Researcher: The target is a DUF669 domain-containing protein from Thermoactinomyces.

Target sequence: MGLKEYFAQFDEQFIKAEVTEVKRGPLPDGEYKVQVEAFTMARSRKGNPQLQWELQIIDGEYKGRTINKYNGFDTPEKLGYLKVDLLKAGLKITKLSDLADKMGDMFGKKLLITVKQNGDYRNVYIEKELDESNQVEQTIDFKEDDLPF

Starting minibinder: MTREELEEMIEEARELVEKEAKKKGLSEKEAYRLYNMLVKNLVYGYDIGDKEFAKSVLRGFREKTLQ

Modeller: Every structure and binding outcome here is a computational prediction, and none comes from an assay.

Researcher: What happens with N41Q and Y44F in the binder's second helix, plus K51I in its third?

Modeller: The starting design has no reliable placement on the target, so the old residues have no known partners. Predicted binding is weaker for this mutant. It is just as uncertainly placed, which leaves the loss unexplained, and the start remains the incumbent.

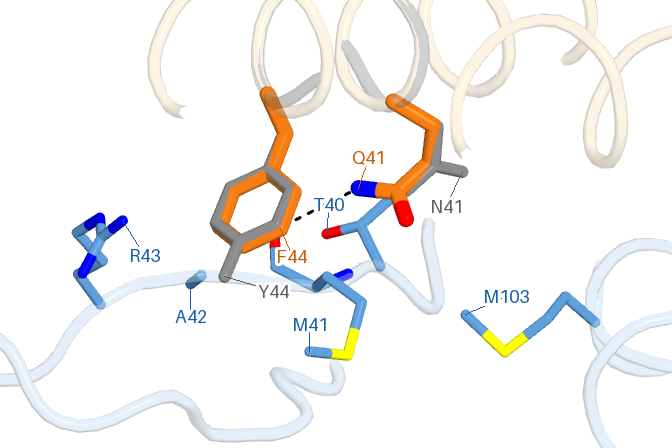
N41Q and Y44F near the target's Thr40, Met41 and Ala42, with the old binder laid onto the new pose, old side chains gray, new ones orange and target residues blue. The close-ups each come from a single predicted structure, whose polar contacts are dashed; a bond that most other predictions lack is treated as absent in the text.

Researcher: And Y44L with G60N, in the second and third helices?

Modeller: Neither Tyr44 nor Gly60 has contacts to go on. The pair is predicted to impair binding and is dropped. It trades a ring for a branched chain and adds an amide, but without a dependable pose neither change can be blamed.

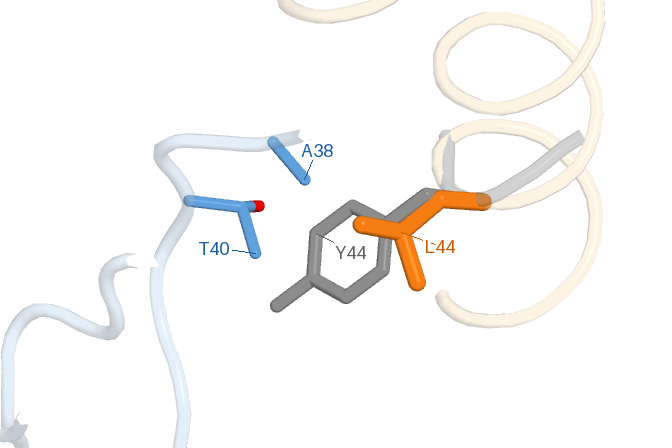
Y44L near the target's Ala38 and Thr40, with the old binder superposed on the new pose.

Researcher: What about L34N and N41D in the second helix, with F53I in the third?

Modeller: The old partners are again unknown. This combination is predicted to be deleterious, so the start stays. No clear interface emerges. Asparagine and aspartate generally suit helices less well than leucine, though that may not be the cause here.

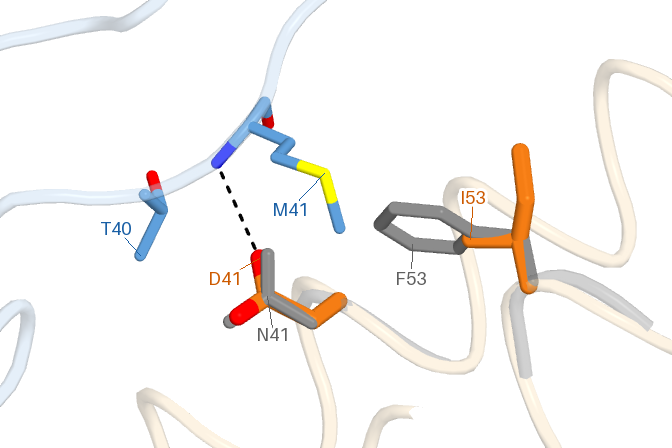
N41D and F53I by the target's Thr40 and Met41, with the old binder overlaid on the new pose.

Researcher: Suppose the binder takes Y44H, F53Y and V57A.

Modeller: These replace ring-bearing or nonpolar helix residues whose contacts are unresolved. The mutant is predicted to bind more weakly and is set aside. Its side chains are more polar or smaller, but its position is too uncertain to link that to the result.

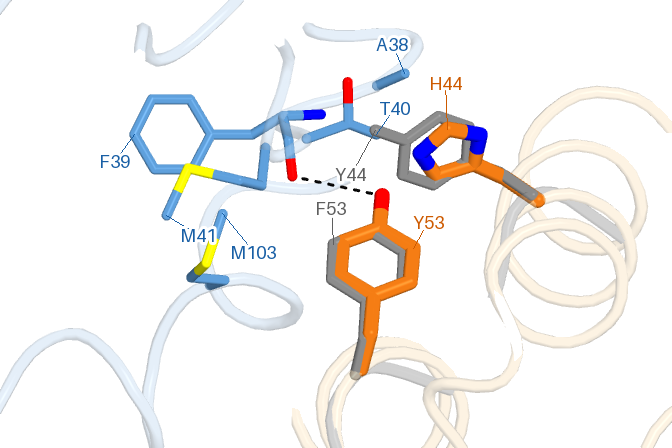
F53Y and Y44H with the target's Phe39, Thr40, Met41 and Met103, the old binder laid onto the new pose.

Researcher: How does Y44R do alone?

Modeller: The binder's Tyr44 has no assigned partner in the incumbent. Replacing it with arginine is predicted to be harmful. This time the loss belongs to one substitution, although no trustworthy pose shows why the flexible, charged chain does worse. Tyrosine stays.

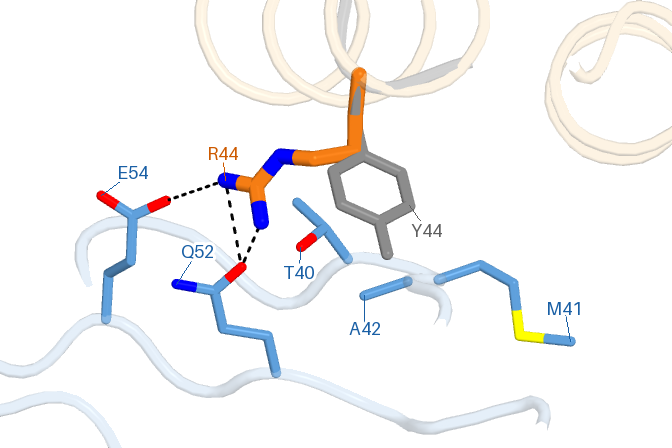
Y44R near the target's Met41, Ala42, Gln52 and Glu54, with the old binder superposed on the new pose.

Researcher: And M37L and N41D in the second helix, together with V57R in the third?

Modeller: None of the original residues can be located against the target. Predicted binding is weaker, and the start is still the incumbent. The mutant adds charges of both signs, but there are no credible contacts to interpret.

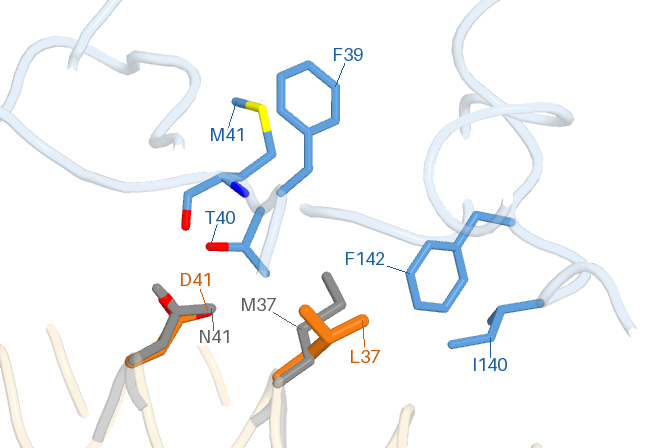
M37L and N41D by the target's Phe39, Thr40 and Met41, with the old binder overlaid on the new pose.

Researcher: What do L26Y and K29R do?

Modeller: The binder's Leu26 sits in the loop before the second helix and Lys29 near that helix's beginning, both without known partners. Predicted binding is much stronger, and this mutant becomes the incumbent.

A defined pose now appears. The binder's Tyr26 rests against the target's Phe107 and Val136. Its Arg29 forms salt bridges with the target's Glu37, Asp141 and Asp146, and a hydrogen bond to Thr139. A broad ring plausibly covers the nonpolar patch, while arginine's guanidinium group can reach several acids at once. This mutant alone cannot divide the credit.

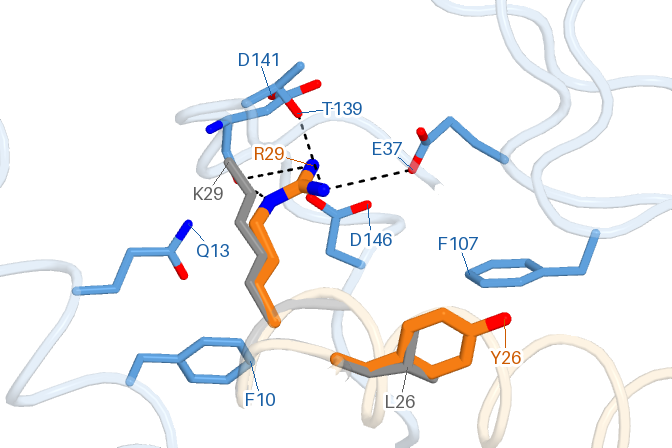
K29R and L26Y with the target's Glu37, Phe107, Thr139, Asp141 and Asp146, the old binder laid onto the new pose.

Researcher: What comes of E28L and N41L, both in the second helix?

Modeller: The binder's Glu28 only grazes the target's Gln9 and Phe10. Its Asn41 hydrogen-bonds to the backbone of the target's Phe39 and Met41 and lies against Thr40. The pair is predicted to impair binding severely and is rejected.

Leu28 meets the target's Phe10 and Pro148, and Leu41 its Thr40 and Met103. The pose shifts, with contacts gained and lost elsewhere. Leucine cannot satisfy the exposed backbone of a strand as an amide can, which is a likely cost, though E28L may contribute.

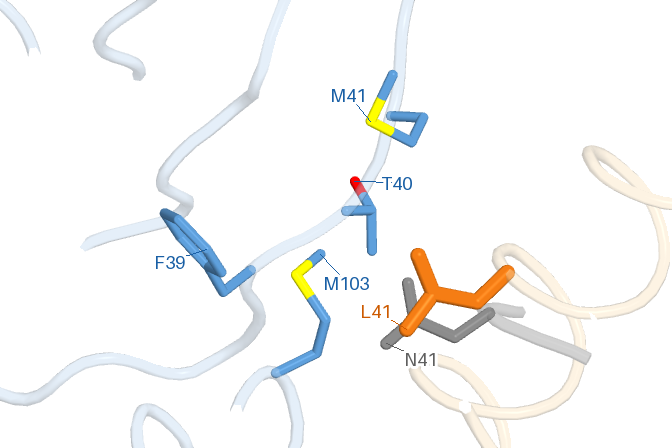
N41L among the target's Phe39, Thr40, Met41 and Met103.

Researcher: How about E28Q, Y32F and D47Y along the same helix?

Modeller: Besides the light contact of Glu28, the binder's Tyr32 lies against the target's Asp146 and hydrogen-bonds to the backbone of Leu147, while its Asp47 skims the target's Arg43. The mutant is predicted to bind far more weakly, so the incumbent holds.

Gln28 touches the target's Phe10 and Tyr47 still only skims Arg43, but Phe32 has no lasting partner. The binder's Arg29 also loses the target's Asp141. Removing the Tyr32 hydroxyl may loosen the hold on the target's tail, but that substitution is not isolated.

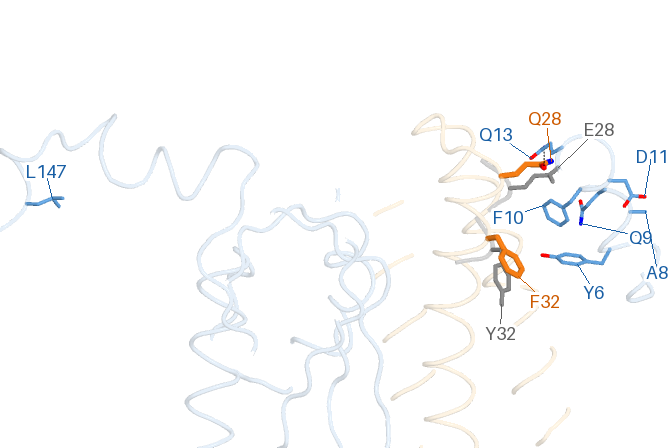
E28Q and Y32F with the target's Gln9, Phe10 and Leu147.

Researcher: What if Y44H is paired with G60A?

Modeller: In the incumbent, Tyr44 covers the target's Met41 and Ala42, and Gly60 has a faint contact with the target's Asp101. Together the substitutions are predicted to be strongly deleterious, and neither is kept. The defined pose disappears altogether. Histidine may cover that nonpolar surface poorly, or alanine's methyl group may crowd the approach of the third helix.

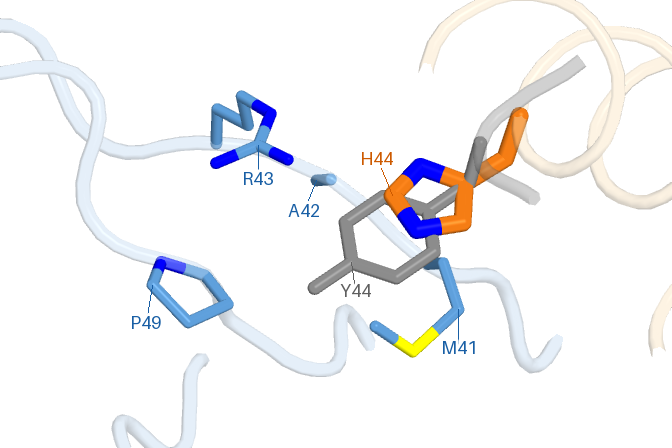
Y44H beside the target's Met41, Ala42, Arg43 and Pro49.

Researcher: And Y26S by itself?

Modeller: The binder's Tyr26 is the loop residue against the target's Phe107 and Val136. With serine there, predicted binding is much weaker, so tyrosine is retained. Ser26 makes no persistent contact and the pose moves, taking the binder's Glu30 off the target's Val136 and its Lys64 off Asp105. Serine keeps a hydroxyl, so the missing ring probably matters, which also fits the earlier gain when tyrosine replaced leucine.

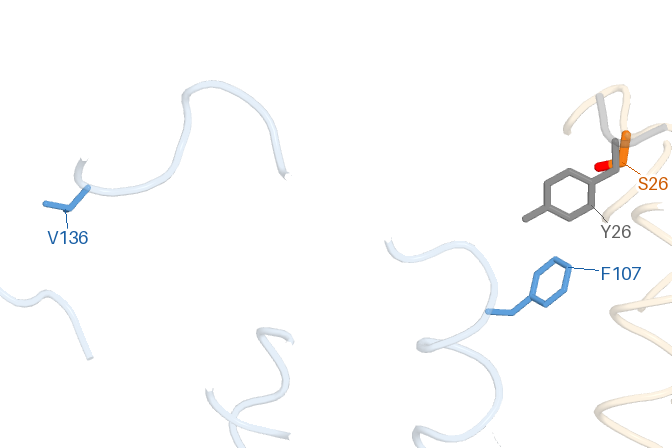
Y26S with the target's Phe107 and Val136.

Researcher: What does M37L do as a single substitution?

Modeller: The binder's Met37, midway along the second helix, nestles among the target's Ala38, Phe39, Thr40, Gly104 and Phe107. The change is predicted to be very harmful and is discarded. Leu37 keeps Ala38, Phe39 and Phe107 but misses Thr40 and Gly104, and new contacts nearby do not compensate. Methionine's longer, unbranched chain probably fits where leucine's fork cannot, so being hydrophobic seems insufficient.

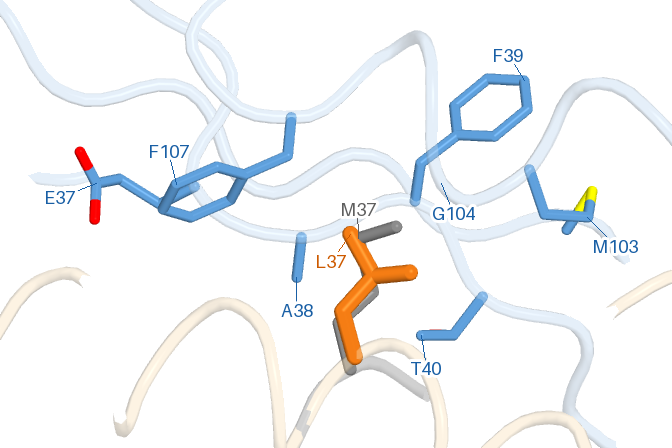
M37L among the target's Ala38, Phe39, Thr40, Gly104 and Phe107.

Researcher: And R33L, one turn earlier in that helix?

Modeller: The binder's Arg33 leans on the target's Glu37 and Phe107 and forms salt bridges with Glu37 and Asp146. The mutant is predicted to bind more tightly and takes over as the incumbent.

Leu33 still touches the target's Glu37 and Phe107, without the salt bridges. The binder's Arg29 also loses the target's Asp141, and its Glu30 loses Val136. A compact, helix-friendly, nonpolar chain may suit the spot beside Phe107 better than a charged one. Exposed salt bridges often contribute little, because water competes for them.

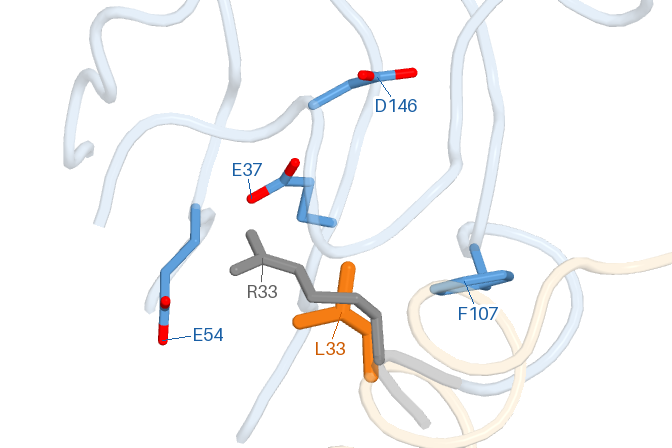
R33L with the target's Glu37, Glu54, Phe107 and Asp146.

Researcher: What about E63D in the third helix?

Modeller: The binder's Glu63 has no regular partner on the target. Shortening it is predicted to impair binding, so glutamate stays. Asp63 has no partner either, but the binder's Val57 loses the target's Ala100. Aspartate is a poorer helix former, so the effect may be indirect.

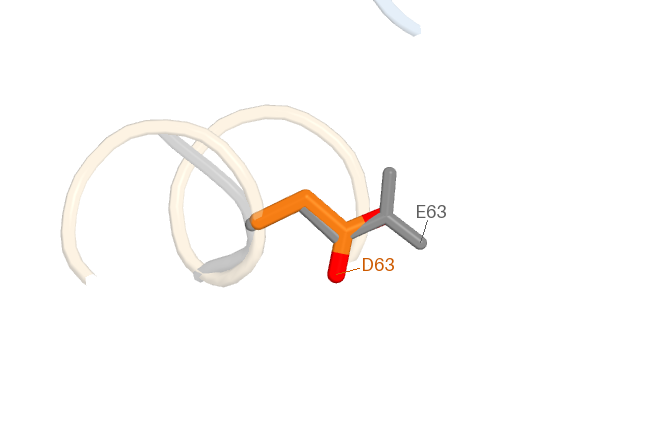
E63D, with the old binder laid onto the new pose and no target residue close enough to draw.

Researcher: How do E28D, I48T and K64L fare together?

Modeller: In the second helix, Glu28 now has no consistent target contact and Ile48 just brushes the target's Arg43. In the third, Lys64 lies against the target's Asp105. The set is predicted to be beneficial, and all three substitutions enter the incumbent.

Asp28 stays free, Thr48 brushes Arg43 and Leu64 lies against Asp105. The partners are unchanged, so the contacts do not explain the gain, and no single substitution can claim it.

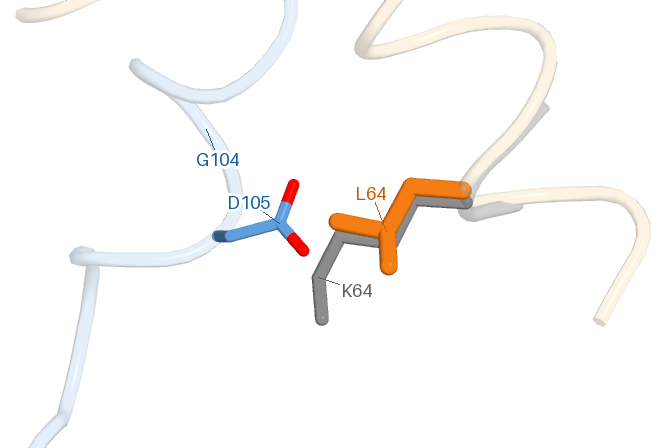
K64L next to the target's Gly104 and Asp105.

Researcher: And Y44F with V57I?

Modeller: The binder's Tyr44 covers the target's Met41 and Ala42, and its Val57 meets the target's Ala100. The pair is predicted to be neutral, and the incumbent is unchanged.

Phe44 keeps the same partners, suggesting that the hydroxyl is dispensable in this pose, although Y44F was part of a losing mutant of the starting design. Ile57 keeps Ala100 and, like the binder's Phe53, gains the target's Met103. Meanwhile the binder's Met37 loses Met103 and its Leu64 loses Asp105, so gains and losses may cancel.

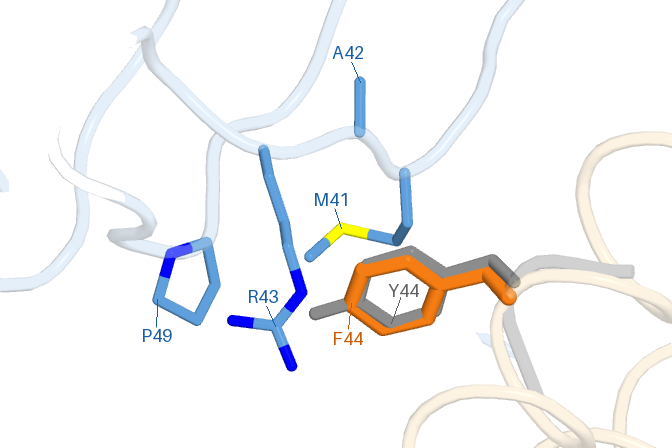
Y44F beside the target's Met41, Ala42, Arg43 and Pro49.

Researcher: Which design is best overall?

Modeller: The one carrying L26Y, E28D, K29R, R33L, I48T and K64L. Its predicted binding is far stronger than the start's, and its interface is modelled with confidence.

Final sequence: MTREELEEMIEEARELVEKEAKKKGYSDREAYLLYNMLVKNLVYGYDTGDKEFAKSVLRGFRELTLQ

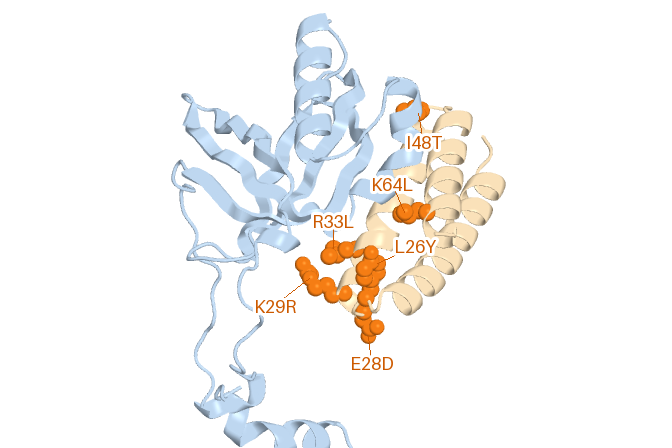
The whole final complex, with the target pale blue, the binder pale orange and side chains that differ from the start as orange spheres.

Researcher: What does this target want from a binder?

Modeller: The predictions favor a nonpolar cluster around the target's Phe107, made of the binder's Tyr26, Leu33, Leu34 and Met37. Single substitutions support a large ring at 26, leucine over arginine at 33, and flexible methionine at 37, which also reaches the target's strand at Ala38 to Thr40 and its Met103.

Along that strand they favor the amide of the binder's Asn41 for backbone hydrogen bonds, and tyrosine or perhaps phenylalanine at 44 over the target's Met41 and Ala42. The binder's Phe53, Ser56 and Val57 cover the target's Ala100, and its Leu64 meets Asp105. Salt bridges join the binder's Arg29, Lys40 and Arg59 to the target's Glu37, Glu54 and Asp101 respectively, though none is tested alone.

The predictions argue against serine at binder position 26, leucine at 37, arginine at 44 and aspartate at 63. Less certainly, because other substitutions came with them, they discourage losing the amide at 41, removing the hydroxyl at 32, enlarging Gly60 or placing histidine at 44.